Mutating a nanobody against a BLUF domain-containing protein

The target was a BLUF domain-containing protein from Caulobacteraceae, possibly just one domain of it. Nothing was measured: all structures and effects on binding came from computational prediction.

Target sequence: MRTEVGGLEQLIYISVAKGRAESAMQMSDILDQARPNNARDGVTGALTAVNGRFLQIIEGPAARLDDLLARLAEDERHRDLEILERRQVLGRTFADWDMVSPRLMPAEVNKLAVLLDEDRRDLDAYAPVFLDALARQSAVLDDSRSPSSSLPEGGASRSDGAGGASK

Starting nanobody, numbered sequentially like the target: QVQLVETGGGSVQAGDSLTLSCAASERLSDNWLVGWYRQVPGKEREPVAALDLGDGDTNYADSVEGRFTISRDNAKNTMYLRMSSLKPEDTAVYYCAAQDYAGNILRRIYWGQGTQVTVSS

Folding the sequences together gives this model.
């Protein structure tokens, strides 16, 4: 696990998407729009859409997360942003991904929906679903001559995807 | 459930050394991160040092790099912060923290109660 000292925090939020939140094109546009600044700010994480809502886990320096949340609060692509949990951490869950949107199977989408219906607020309930989907995607790509030596970087960017819902 | 107890705080003069200890109520395996934080009254708690018990990776705040060393004694479930060349600016309550992980999933962080370090000029 990569340690960091710099006020590293991790948070999960949910919001109500306006328009077609689950569109692959809209998700790609969100990730692309935020990517340049978030890479410089040392923000990593994962973003998905479930039943008309954005669900995002982000991690990085506390001040950078504050700046990002301020931009997200003004983003017209969603409303009713609610932080479920925010905590200090000694390391990163998504260290290899500047920002990624995992492709979820229907069962994984249903699992997240159940957690939301149960009003689960703990990040540890959600993160495994994101990580399992990412691991499955890597295993599928591995079969054909594995780009494995560069796979973590190639499969996701150290992006800025957190800012993808911002602007 | 892990409990952390800091000891070794006290009053010293600028330039002195001091070692803080953090005793964990159970053995911390290789899938743990440990760290030290400090807090000056009226300010936010700030990170000082961190260590991955699995691979030995360490990080230090810029203000303490080269002066402080984080380490451990696995046999006694004790973590240390060796502080040398102490400055009045190092005056704070120091907290030990521990966080287990599984793969990339970070779990609950545990905090100690804190120990006061006072550095006189």
């Amino acid at each position: 696990m990569r340690t960091e000292v710099g006020g590293l925090e991790q948070l999960i939020y949910i919001s109500v998407a306006k328009g077609r939140a689950e569109s692959a094109m809209q998700m790609s546009d969100i990730l692309d729009q935020a990517r340049p600044n978030n890479a410089r700010d040392g923000v990593t994480g994962a973003l998905t859409a479930v039943n008309g809502r954005f669900l995002q886990i982000i991690e990085g320096p506390a001040a950078r997360l504050d700046d990002l949340l301020a931009r997200l609060a003004e983003d017209e692509r969603h409303r009713d942003l609610e932080i479920l949990e925010r905590r200090q951490v000694l390391g990163r869950t998504f260290a290899d991904w500047d920002m990624v949107s995992p492709r979820l199977m229907p069962a994984e989408v249903n699992k997240l929906a159940v957690l939301l219906d149960e009003d689960r607020r703990d990040l540890d309930a959600y993160a495994p679903v994101f990580l399992d989907a990412l691991a499955r995607q890597s295993a599928v790509l591995d079969d054909s001559r594995s780009p494995s030596s560069s796979l973590p970087e190639g499969g996701a960017s150290r992006s800025d995807g957190a800012g993808g819902a911002s602007k | 459930q892990v409990q952390l107890v800091e000891t070794g705080g006290g009053s010293v003069q600028a330039g002195d050394s001091l070692t803080l200890s953090c005793a964990a109520s159970e053995r911390l395996s290789d899938n743990w991160l440990v760290g030290w934080y400090r807090q000056v009254p009226g300010k936010e708690r700030e990170p000082v040092a961190a260590l991955d018990l699995g691979d030995g990776d360490t990080n230090y705040a810029d203000s303490v790099e080269g002066r402080f060393t984080i380490s451990r004694d696995n046999a006694k479930n004790t973590m240390y912060l060796r502080m040398s060349s102490l400055k009045p600016e190092d005056t704070a309550v120091y907290y030990c923290a521990a966080q287990d992980y599984a793969g990339n999933i970070l779990r609950r962080i545990y905090w100690g109660q804190g120990t006061q370090v006072t550095v006189s000029s």

The starting design, the initial reference, lay across three parts of the target. Its CDR2 and framework Pro47 held the N-terminal segment from Met1 to Gly7. Binder Leu33, Tyr37, Gln99 and Leu106 gathered around the target's Val89 to Arg92 loop, while Ile105 in CDR3 rested on helical Pro128 and Leu131. Mutations below refer to binder positions.

Carrying Gly35→Ser and Tyr101→Glu, the binder was predicted to be much weaker than the reference. Gly35 in CDR1 had grazed target Leu90, and Tyr101 in CDR3 had packed on target Met1. The mutant found no reliable pose, so crowding at 35 could not be separated from loss of the aromatic ring.

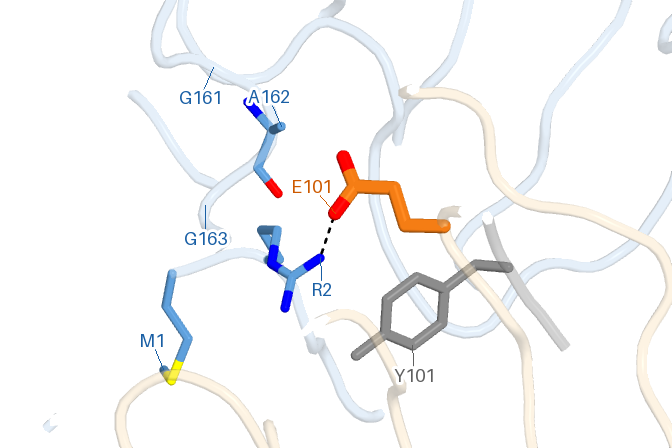
Tyr101→Glu near target Met1 and Arg2, with the old side chain gray, the new one orange and target residues blue. The close-ups each come from a single predicted structure, whose polar contacts are dashed; the description keeps to bonds found in a majority of the models.

Predicted binding for the Arg108→Asn, Ile109→Pro mutant was stronger, and it became the reference. Arg108 had only brushed target Asp124. Asn108 hydrogen-bonded to target Glu85 and Arg87, and to Asp124 through its backbone. Pro109 made little contact, like the isoleucine before it, but may have stiffened CDR3. The framework gained contacts with target Gln88, while CDR2 lost hydrogen bonds to the N-terminal backbone. Neither mutation was tested alone here.

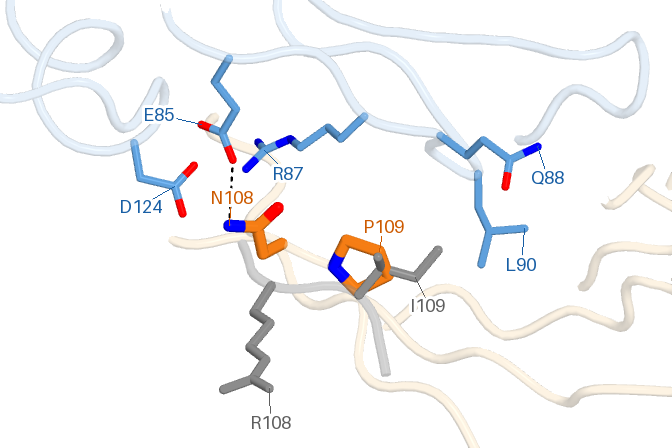
Arg108→Asn and Ile109→Pro with target Glu85, Arg87, Gln88, Leu90 and Asp124.

With Asn104→Asp, modelled binding was about unchanged, and the reference stayed. Both side chains sat loosely by target Thr93 and Leu131, which probably left room for a negative charge without rewarding it.

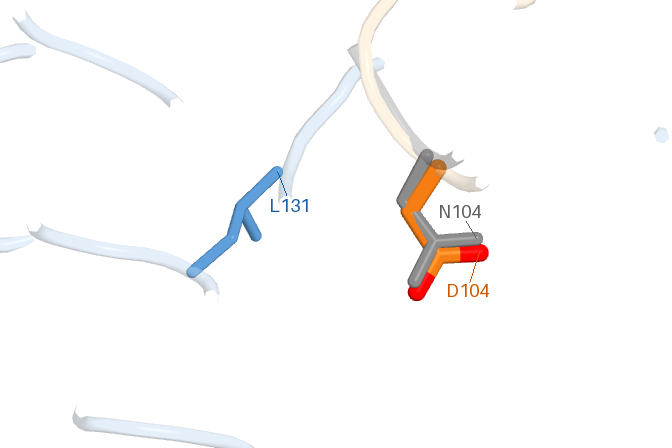
Asn104→Asp beside target Leu131.

Under Asn104→Gln and Leu106→Ile, predicted binding improved greatly, and both were carried forward. Gln104 remained peripheral. Leu106 had been packing on target Gly91 alone, whereas Ile106 also reached Met1, Val89 and Arg92 and kept the backbone hydrogen bonds to Arg87 and Thr93. CDR2 recovered its bonds to the N-terminal backbone. A β-branched side chain may suit this backbone pairing, although the two mutations shared the credit.

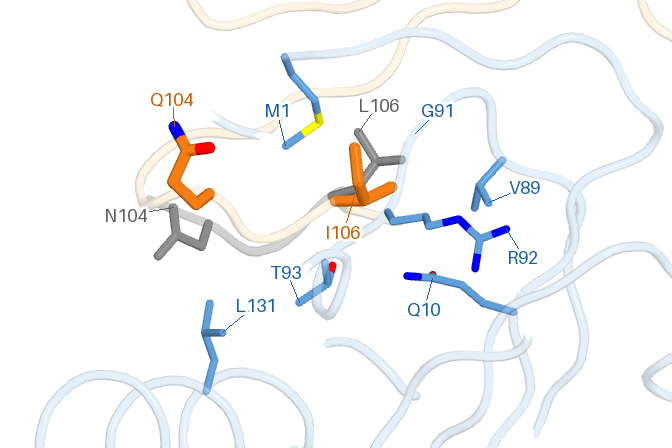
Asn104→Gln and Leu106→Ile among target Met1, Val89, Gly91, Arg92, Thr93 and Leu131.

Carrying Ile106→Leu and Asn108→Pro, the binder was probably far weaker than the reference, and no dependable pose emerged. Leucine had been workable at 106 before, which cast more suspicion on proline. It lacks a backbone NH and could have disrupted the backbone bond from 108 to target Asp124, besides removing the side-chain bond to Glu85.

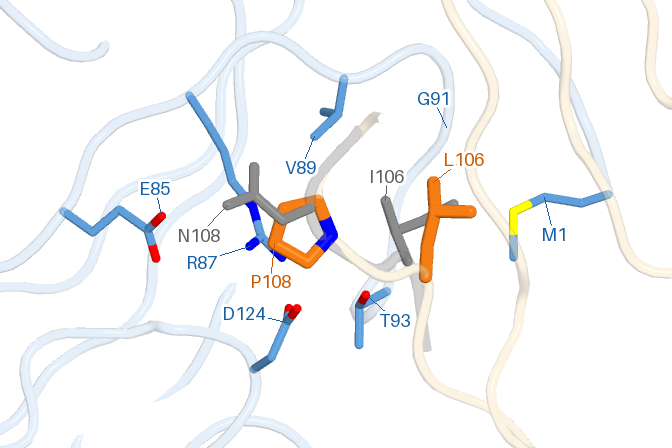
Ile106→Leu and Asn108→Pro, laid onto the reference pose, near target Glu85, Arg87, Val89 and Asp124.

Computed binding strength for Asp52→Met with Asp55→Tyr fell far below the reference. In CDR2, Asp52 had hydrogen-bonded to the backbone of target Met1, and Asp55 had lain at that residue's edge. The model could not place the mutant with confidence. Two bulky, neutral residues were plausibly poor substitutes for small acids beside the target's positively charged N-terminus.

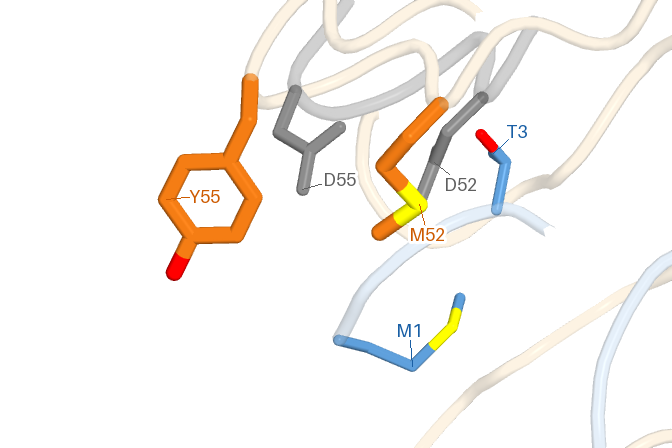
Asp52→Met and Asp55→Tyr near target Met1 and Thr3.

With Ile105→Val and Asn108→Tyr, predicted binding was preserved, and the reference was retained. Val105 still covered target Pro128 and Leu131, exchanging Thr93 for Ala127. Tyr108 packed on target Glu85 instead of hydrogen-bonding to it, and kept the backbone bond to Asp124. Binder Asp52 traded its bond to target Met1 for a salt bridge with Arg2. The hydrophobic cover and backbone bond may have mattered more than the exact side chains.

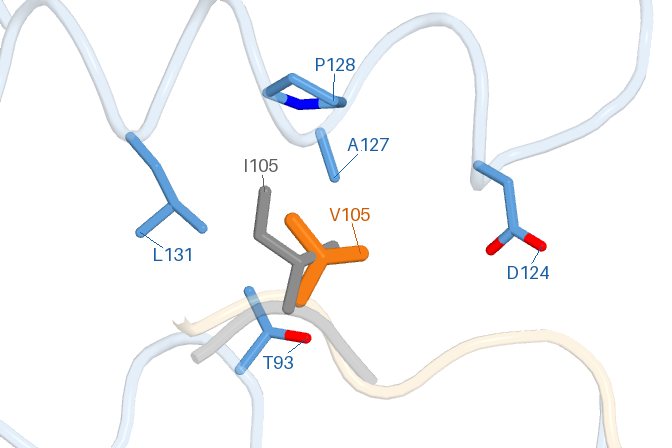
Ile105→Val with target Thr93, Asp124, Ala127, Pro128 and Leu131.

Under Asn108→Arg, modelled binding improved, making this the new reference. The restored arginine gave up asparagine's contacts with target Glu85 and Arg87, but now formed a salt bridge with Asp124 alongside the backbone bond. Binder Asp52 paired with target Arg2, and Tyr101 packed against that arginine too. Charge pairing offered a likely explanation. Since Arg108 had scarcely reached Asp124 at the start, the intervening mutations may have positioned it, and the earlier gain attributed jointly to Asn108 and Pro109 may have owed more to the proline.

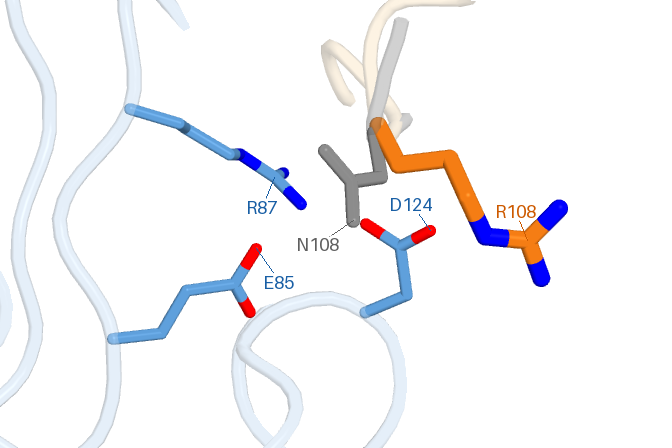
Asn108→Arg with target Glu85, Arg87 and Asp124.

Carrying Leu33→Phe, the binder was predicted to be weaker than the reference. Leu33 in CDR1 had fitted against target Thr3 and Leu90. The ring additionally touched Met1, Arg2 and Gly91, but the binder lost the Asp52 salt bridge and Tyr101 packing with Arg2, as well as Asn59 packing on Met1. The extra bulk apparently gained contacts at the expense of more useful ones.

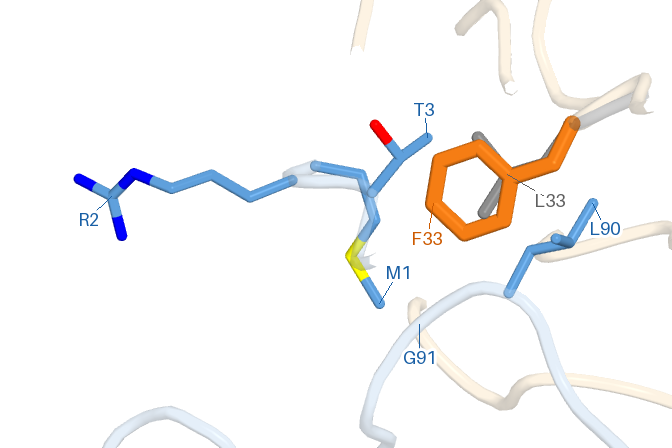
Leu33→Phe among target Met1, Arg2, Thr3, Leu90 and Gly91.

Predicted binding for the Gln104→Asn, Arg107→Glu mutant was much lower than for the reference. Position 104 kept the same loose contacts. Arg107 had packed on target Asp124, whereas Glu107 hardly met it, and binder Ile106 lost contact with target Val89. Repulsion between the two acids was a plausible cause, though the change at 104 could have contributed.

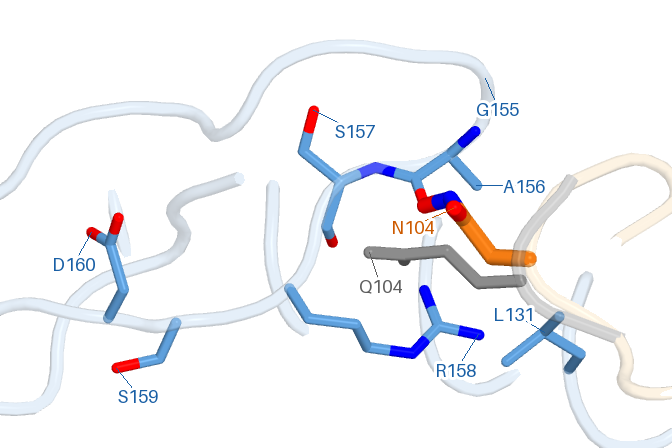
Gln104→Asn near target Leu131 and the stretch from Gly155 to Asp160.

With Gly35→Ile, modelled binding was sharply diminished, and no credible pose remained. This mutation stood alone, so the loss belonged to position 35. Glycine's faint contact with target Leu90 might have looked like a gap to fill, but there was evidently no room for a branched side chain.

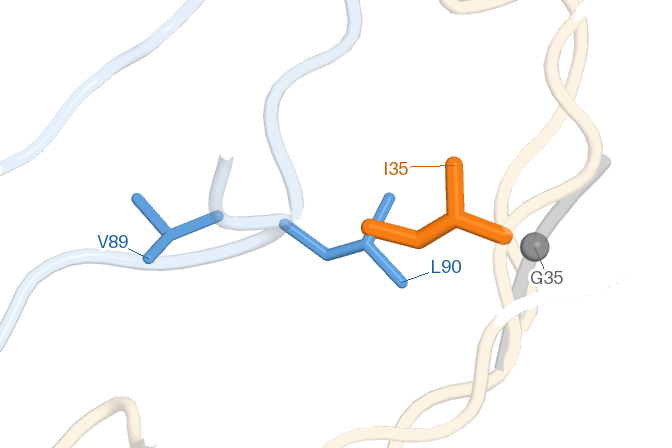
Gly35→Ile, laid onto the reference pose, beside target Val89 and Leu90.

Under Gly35→Ser and Arg107→His, predicted binding was severely impaired. The complex was too uncertain to show new contacts. Even serine may have crowded target Leu90, while the shorter, mostly neutral histidine would be a poorer partner for target Asp124 than arginine. Either could have been responsible.

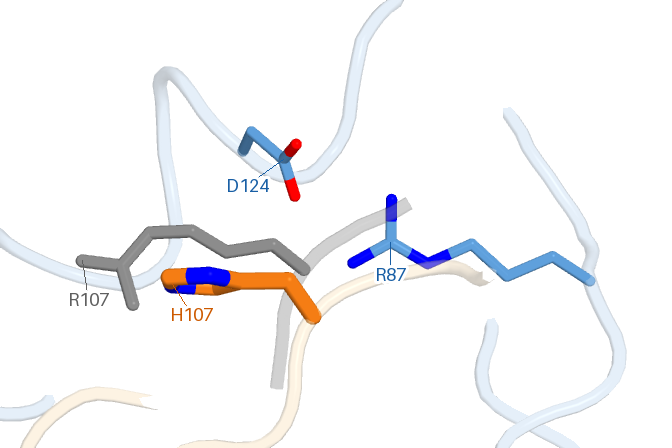
Arg107→His, laid onto the reference pose, near target Arg87 and Asp124.

Carrying Gly35→Asn and Arg108→Gly, the binder was expected to be far weaker than the reference. Asn35 did pack on target Leu90, but the pose shifted, and binder Leu33 and Tyr37 lost their contacts with target Thr3 and Gln88, respectively. Gly108 kept neither the salt bridge nor the backbone bond to target Asp124. New contacts from binder Ala97 and Gln99 evidently did not compensate.

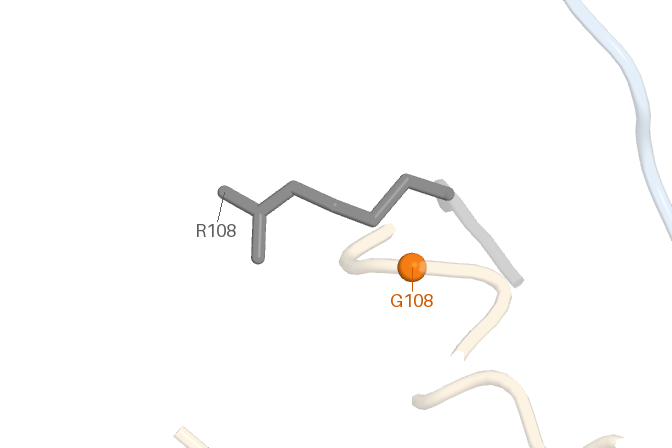
Arg108→Gly, with the old binder laid onto the new pose and no target residue close enough to draw.

Computed binding strength for Gly35→Phe was far below the reference, with no trustworthy pose. An aromatic ring would ordinarily suit a leucine, so the result suggested a lack of space next to target Leu90 rather than mismatched chemistry.

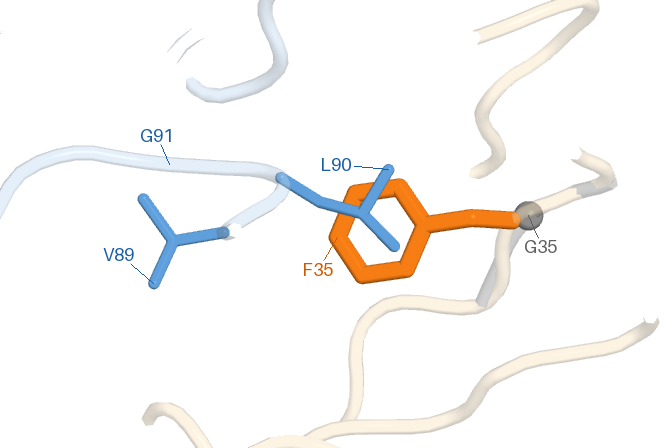
Gly35→Phe, laid onto the reference pose, beside target Val89, Leu90 and Gly91.

With Gly35→Met and Gln104→Lys, predicted binding was greatly reduced, and the pose was again unresolved. Lysine put a positive charge where glutamine had skimmed target Arg92, but the pattern at 35 made methionine, despite its flexibility, a sufficient suspect.

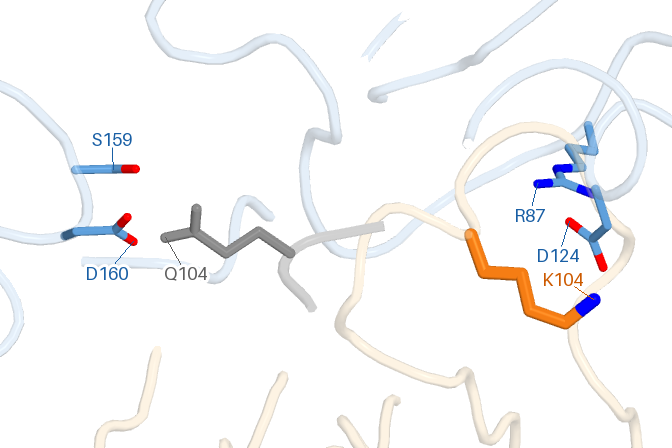
Gln104→Lys, laid onto the reference pose, with target Arg87, Asp124, Ser159 and Asp160.

The best design was the reference established by Asn108→Arg. It differed from the start by Asn104→Gln, Leu106→Ile and Ile109→Pro, had a confidently modelled interface, and was predicted to bind far better.

Final sequence: QVQLVETGGGSVQAGDSLTLSCAASERLSDNWLVGWYRQVPGKEREPVAALDLGDGDTNYADSVEGRFTISRDNAKNTMYLRMSSLKPEDTAVYYCAAQDYAGQIIRRPYWGQGTQVTVSS

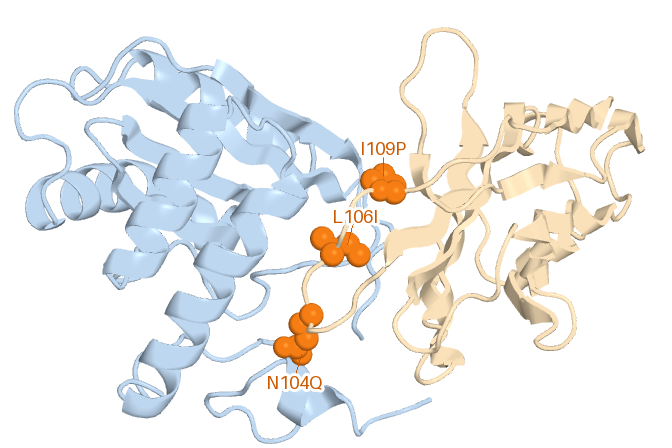
The final complex, with the target pale blue, the binder pale orange and side chains that differ from the start as orange spheres.

For this target, the predictions favored a close fit around its Leu90, with binder Leu33 and Tyr37 packing there, Gln99 bonding to the backbone and glycine at 35. In CDR3 they favored a branched hydrophobic residue at 105 over target Pro128 and Leu131, and isoleucine at 106 against Val89 and Gly91, with backbone bonds to Arg87 and Thr93. Gln104 and Pro109 belonged to the favored set, though neither was isolated. Charges were best matched, with arginines at 107 and 108 facing target Asp124, and Asp52, helped by Tyr101, holding target Arg2. The predictions argued against any tested side chain at 35 and an aromatic ring at 33. Less certainly, because these came in pairs, they also disfavored an acid at 101 or 107, proline or glycine at 108, and bulky neutral replacements for Asp52 and Asp55.